# Reading a nanobody interface on a bacterial RNA methyltransferase

The surface in question is a patch of strands and loops with a helix alongside. It belongs to an RNA methyltransferase from Pseudomonadota, or possibly one domain of it, and the binder is a nanobody (VHH). Nothing here is measured in a lab: all structures are computed, and each effect is judged from the predicted interface.

Target sequence: MCLGIPVQVLECGAHFARCVGRNGEVRIDLSLVGAQPVGSWLLCFLDAAREVIDAERAASINAALNALAAVQSGETDLSAFFADLDREPQLPEFLRTQTS

Starting nanobody: QVQLQESGGGLVQAGGSLRLSCAASGSNLFFYKRGWYRQAPGKLRELVAAIDYAGKTDYADSVKGRFTISRDNAKNTVYLQMNSLKAEDTAVYYCNARLDLSKGDYDYWGQGTQVTVSS

Structure prediction before any mutation:
Amino acid sequence: MCLGIPVQVLECGAHFARCVGRNGEVRIDLSLVGAQPVGSWLLCFLDAAREVIDAERAASINAALNALAAVQSGETDLSAFFADLDREPQLPEFLRTQTS
Amino acid sequence: QVQLQESGGGLVQAGGSLRLSCAASGSNLFFYKRGWYRQAPGKLRELVAAIDYAGKTDYADSVKGRFTISRDNAKNTVYLQMNSLKAEDTAVYYCNARLDLSKGDYDYWGQGTQVTVSS
């Protein structure tokens, strides 16, 4: 299962765009989506744009990726990551079996 | 073209509160570090508060516990809630958006909004 990463176009050429994502600047292949305006959001996998997405979709995906990164770094208090979701944090099921 | 517009400044009595807003237009600034700086007459511009895309905040020591920065990414807007205001908080407040790339390509500033705290 491929999980795409949102990136935002900073500069766009005919076949590639310079974008910014959670890991910094990245060059994105536009073969599947075509040229996109500056500020466009792209859902990317392996440095290729798979889909043009809107800002709301990008924000939701980025919030989920921020929460996952916090869990992987060993953070146990996830309340800051769920405040805008208005839900209590809980430990994902797959992590419970690793603590024994 | 990216533009930042501050609002919410004005005159307030010591101990009072103000909420500053910084609306961005021209592009969505999600990955930008957003912040507030201030400059009082005869002093250097100083950082007040900043917030990055992941929600991590940074505050000047002089405002910790009194000021809160927040961002609303859907509205492309950042806010500074200023409580327990003191005369020393009087300054022109500038909002800033900076994209921290290895090359440092993007840095935007608003025109500033005056905050005056009367004793």

Numbering runs sequentially along each chain, without an antibody scheme. Every substitution is in the nanobody, and each variant is compared with the working design, meaning the best so far.

## 1. F30H

Carrying F30H in CDR1, the binder is predicted to attach less firmly than the starting design. Histidine keeps a ring but is smaller and more polar. Neither version docks convincingly, so contacts can't explain the difference, and Phe30 stays.

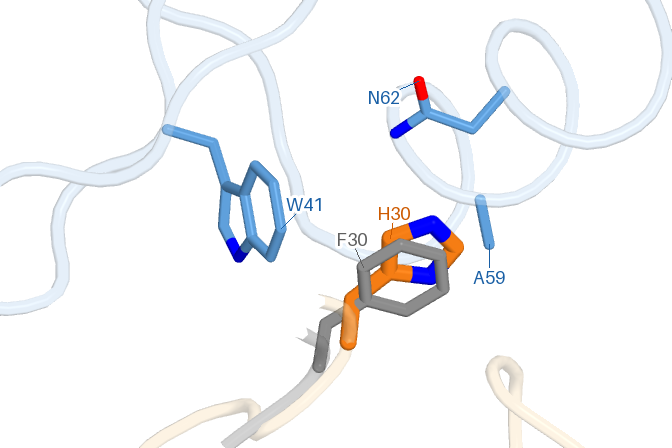
F30H near target Trp41, Ala59 and Asn62, with the old side chain gray, the new one orange and target residues blue, as in all the close-ups. Each close-up shows one of several predicted models, with close polar atoms joined by dashes; the description keeps to bonds found in a majority of the models.

## 2. Y106K

For the Y106K variant, we'd expect weaker binding than the working design's. This CDR3 substitution trades an aromatic ring for a flexible, positively charged chain. With no reliable pose on either side, the cause is unclear. Tyr106 is retained.

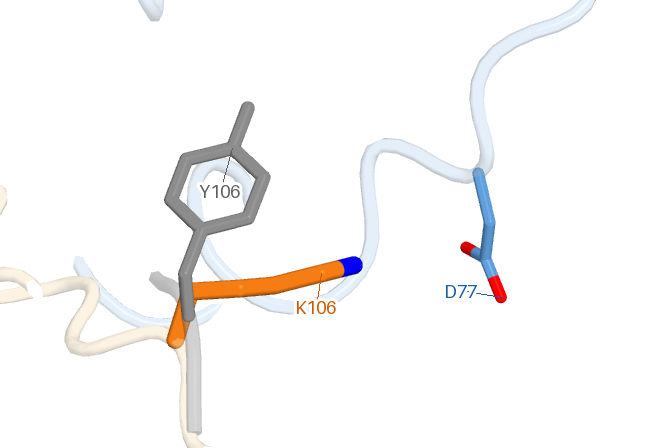
Y106K near target Asp77, with the old binder laid onto the new pose.

## 3. Y106F

The Y106F variant is one to drop, with poorer predicted binding. It keeps the ring and removes only the hydroxyl. Since lysine also lacks that group, the hydroxyl may matter, but the placement is too uncertain to identify a partner.

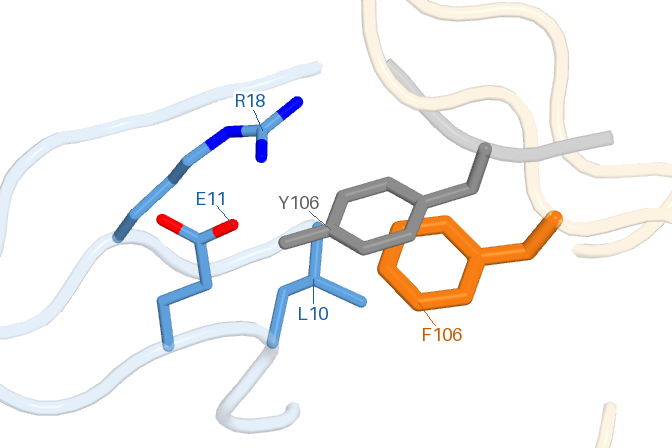
Y106F with target Leu10, Glu11 and Arg18.

## 4. N28F

With N28F, the binder should hold the target less firmly, according to the model. A small polar amide in CDR1 becomes a bulky hydrophobic ring. The docking remains unresolved and offers no explanation, and Asn28 stays.

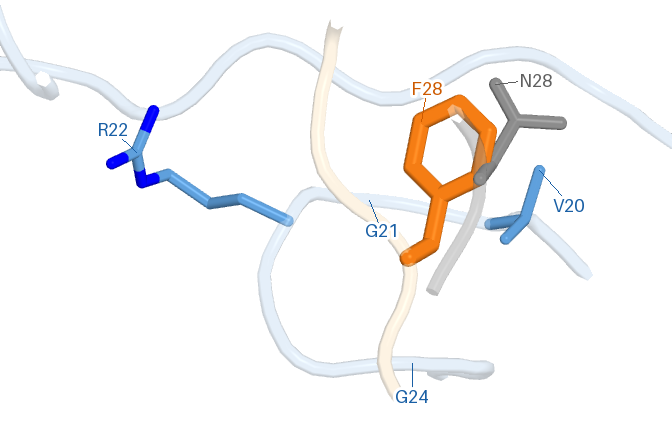
N28F near target Val20, Gly21, Arg22 and Gly24, with the old binder laid onto the new pose.

## 5. F31R

For F31R, we'd expect binding to fall below the working design's. Arginine puts a charge where CDR1 had a nonpolar ring, but neither complex is trustworthy enough to read contacts from. The starting sequence remains the working design.

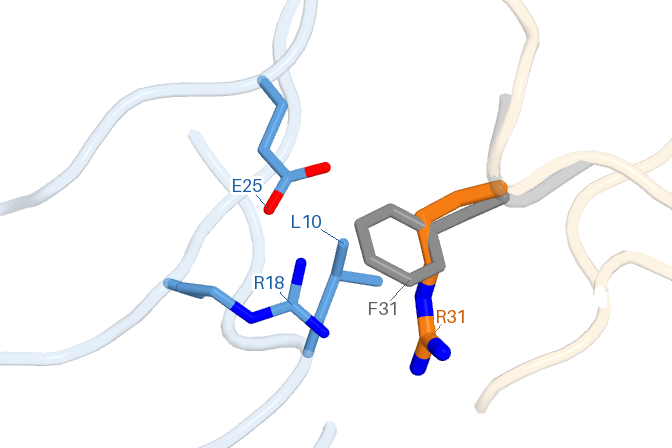
F31R near target Leu10, Arg18 and Glu25, with the old binder laid onto the new pose.

## 6. L101T

The L101T variant is a keeper, predicted to bind better. With leucine at this CDR3 position there is no dependable pose. With threonine there is one, and the new residue hydrogen-bonds to target Arg18. Leucine's side chain cannot make such a bond, which may be part of the gain. Thr101 goes forward.

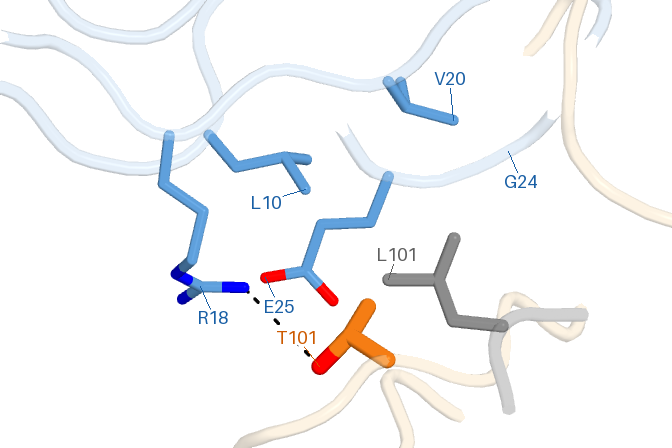
L101T with target Leu10, Arg18, Val20, Gly24 and Glu25.

## 7. S27A

Carrying S27A, the binder is expected to attach less firmly. Ser27 in CDR1 only grazes target Gln8, and alanine makes no consistent contact at all. The hydroxyl probably offers that glutamine's amide a polar partner, though the evidence is a faint contact. Serine stays.

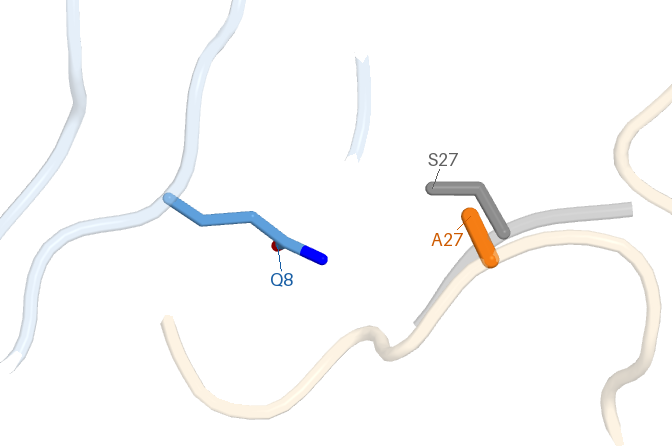
S27A beside target Gln8.

## 8. Y53F

For the Y53F variant, we'd expect stronger binding than the working design's. Tyr53 in CDR2 lies against target Arg22, hydrogen-bonds to that residue's backbone, and makes a backbone hydrogen bond to target Asn66. Phenylalanine gives up the bond to Arg22 and keeps the other two interactions.

The ring appears to be the useful part. A hydroxyl has to shed water to enter an interface, and this one may not repay that cost, although the contacts alone don't explain the gain. Phe53 joins Thr101 in the working design.

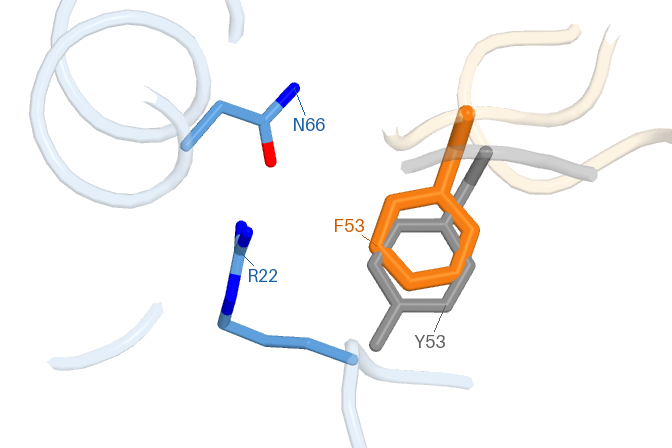
Y53F with target Arg22 and Asn66.

## 9. K103I

The K103I variant gets dropped, as its modelled binding is worse. Lys103 in CDR3 forms a salt bridge with target Glu11 and rests against target Arg18, despite their like charges. Isoleucine keeps the packing and removes the repulsion, but loses the salt bridge. In this design, the attraction apparently outweighs the repulsion.

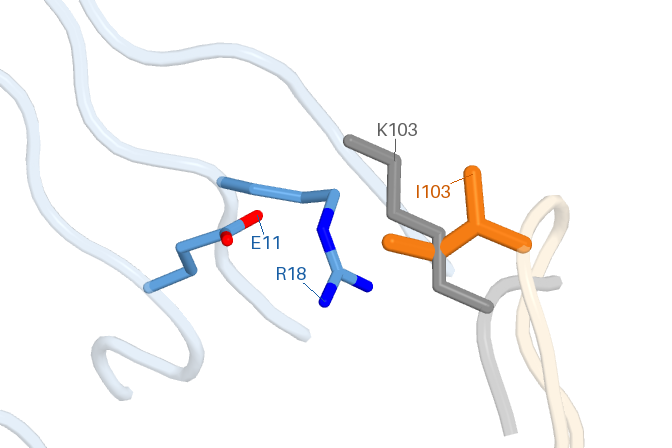
K103I with target Glu11 and Arg18.

## 10. T101F

With T101F, the binder is predicted to attach more firmly. In the current working design, Thr101 only brushes target Leu10, Arg18 and Glu25. Phenylalanine settles against target Leu10, Val20, Gly24 and Glu25.

There is a price elsewhere in CDR3: Ser102 loses both its backbone and side-chain hydrogen bonds to target Glu25, and Lys103 loses its salt bridge to target Glu11. Covering the nonpolar patch seems to be worth more. Hydrophobicity alone can't be the rule, since threonine beat leucine here, so the broad, flat shape may count. Phe101 goes forward with Phe53.

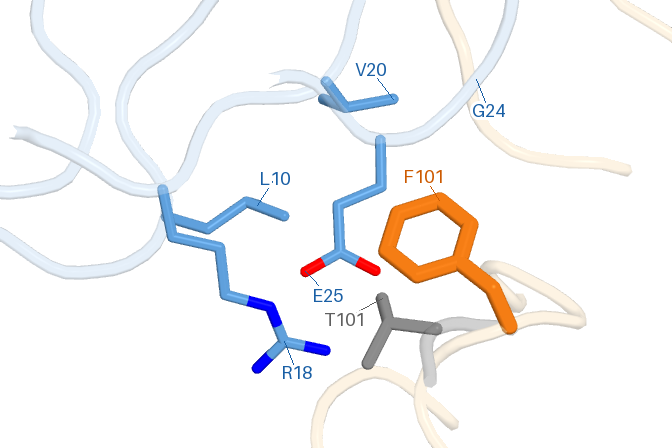
T101F with target Leu10, Arg18, Val20, Gly24 and Glu25.

## 11. F30Q

For F30Q, we'd expect much weaker binding than the working design's. Phe30 in CDR1 sits against target Trp41 and Asn62, and with glutamine the model can no longer place the binder reliably. Histidine also lost ground here, which suggests that the tryptophan favors a nonpolar aromatic neighbor. Phe30 is retained.

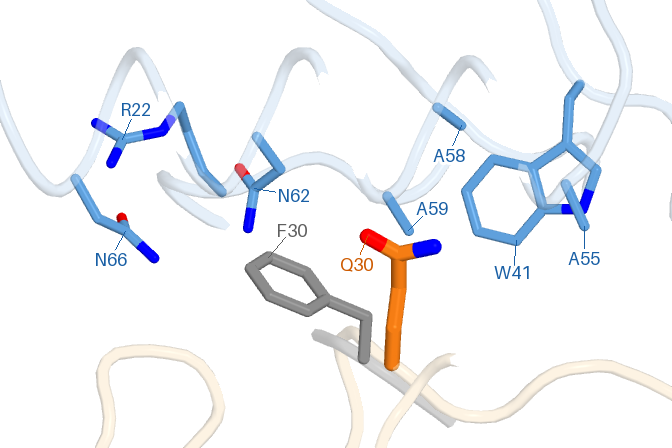
F30Q with target Arg22, Trp41, Ala55, Ala58, Ala59, Asn62 and Asn66.

## 12. Y32W

The Y32W variant is a drop, predicted to bind far worse. Tyr32 in CDR1 makes only glancing contact with target Leu10, yet the larger tryptophan leaves no credible pose. So light a contact doesn't explain the loss. Tyrosine may instead help shape the binder's loops.

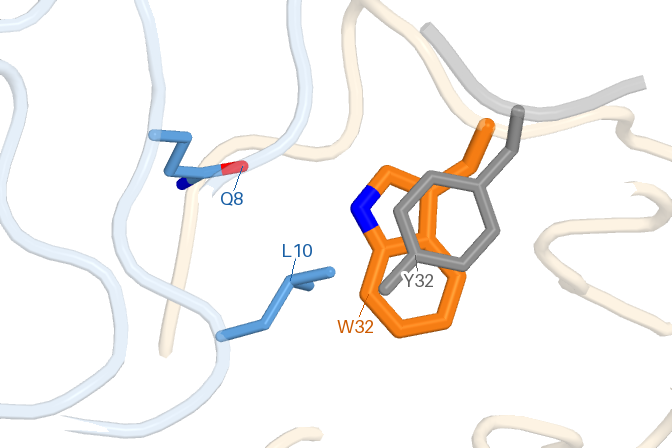
Y32W with target Gln8 and Leu10.

## 13. L99T

Carrying L99T, the binder is expected to attach far less firmly. Leu99 in CDR3 nestles against target Leu10 and Val20, the same pair that Phe101 covers. Threonine is shorter and partly polar, and the docking becomes unreliable, plausibly because it cannot complete that hydrophobic cluster. Leucine stays.

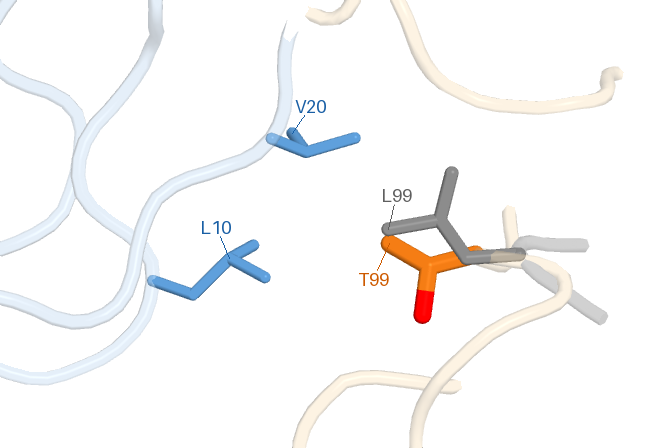
L99T with target Leu10 and Val20.

## 14. Y32E

For the Y32E variant, predicted binding falls well below the working design's. Glutamate replaces the ring near target Leu10 with a negative charge, and no convincing pose remains. With both a larger aromatic and an acid faring badly, the position seems to need something close to tyrosine's size and character. Tyr32 stays.

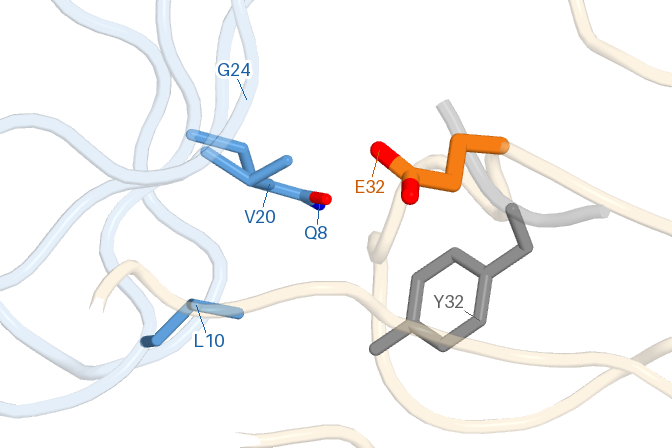
Y32E with target Gln8, Leu10, Val20 and Gly24, with the variant laid onto the earlier design's pose.

## 15. L99S

The L99S variant is discarded, with far poorer predicted binding. Serine is smaller and more polar than threonine, and once more leucine's packing against target Leu10 and Val20 gives way to an uncertain complex. Both results point to a need for nonpolar bulk here.

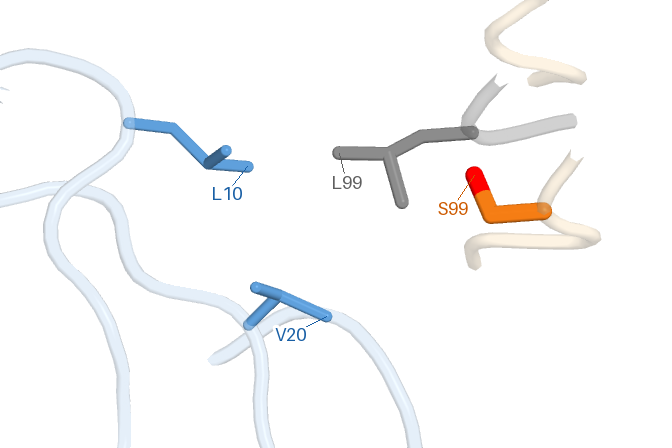
L99S with target Leu10 and Val20.

## 16. F101G

With F101G, the binder is modelled to attach much less firmly. The ring's contacts with target Leu10, Val20, Gly24 and Glu25 disappear, glycine makes no lasting contact, and the binder shifts position. Removing the side chain probably uncovers the patch and may also loosen CDR3. Phe101 stays.

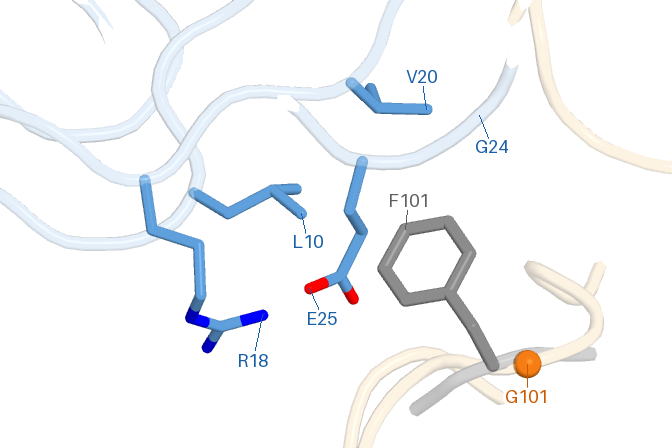
F101G with target Leu10, Arg18, Val20, Gly24 and Glu25.

## What this target wants

The best design overall is variant 10, which differs from the start by Y53F and L101F, the latter reached through threonine. It is predicted to bind far better than the start, though its interface is modelled with only moderate confidence.

Final nanobody: QVQLQESGGGLVQAGGSLRLSCAASGSNLFFYKRGWYRQAPGKLRELVAAIDFAGKTDYADSVKGRFTISRDNAKNTVYLQMNSLKAEDTAVYYCNARLDFSKGDYDYWGQGTQVTVSS

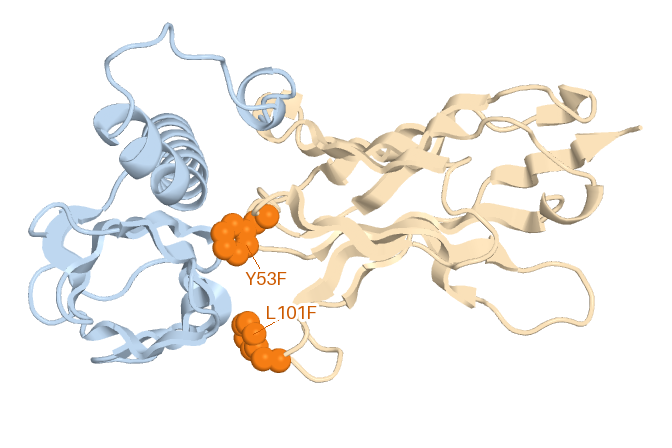
The whole final complex, with the target pale blue, the binder pale orange and the side chains that differ from the start as orange spheres.

The predictions favor covering two hydrophobic areas. On target Leu10 and Val20, the binder does best with a sizeable aliphatic side chain at 99 and a flat aromatic ring at 101, while its Tyr106 also packs against Leu10. Around target Trp41, they favor the binder's nonpolar rings at Phe30 and Phe31. Phe31 also reaches target Val20, Gly21 and Arg22.

Beside that arginine, binder position 53 prefers a ring without a hydroxyl, and its backbone hydrogen-bonds to target Asn66. Target Gln8 has small polar partners: in the final model it hydrogen-bonds to the binder's Ser27 and to the backbone of Asn28, which also leans on target Trp41. Lysine is preferred to isoleucine at binder position 103, although that comparison predates the loss of its salt bridge.

The predictions argue against polar or charged replacements at binder positions 30, 31 and 99, against glycine at 101, and against a bulky ring at 28. They also favor keeping Tyr106 and Tyr32, even though Tyr32 hardly meets the target.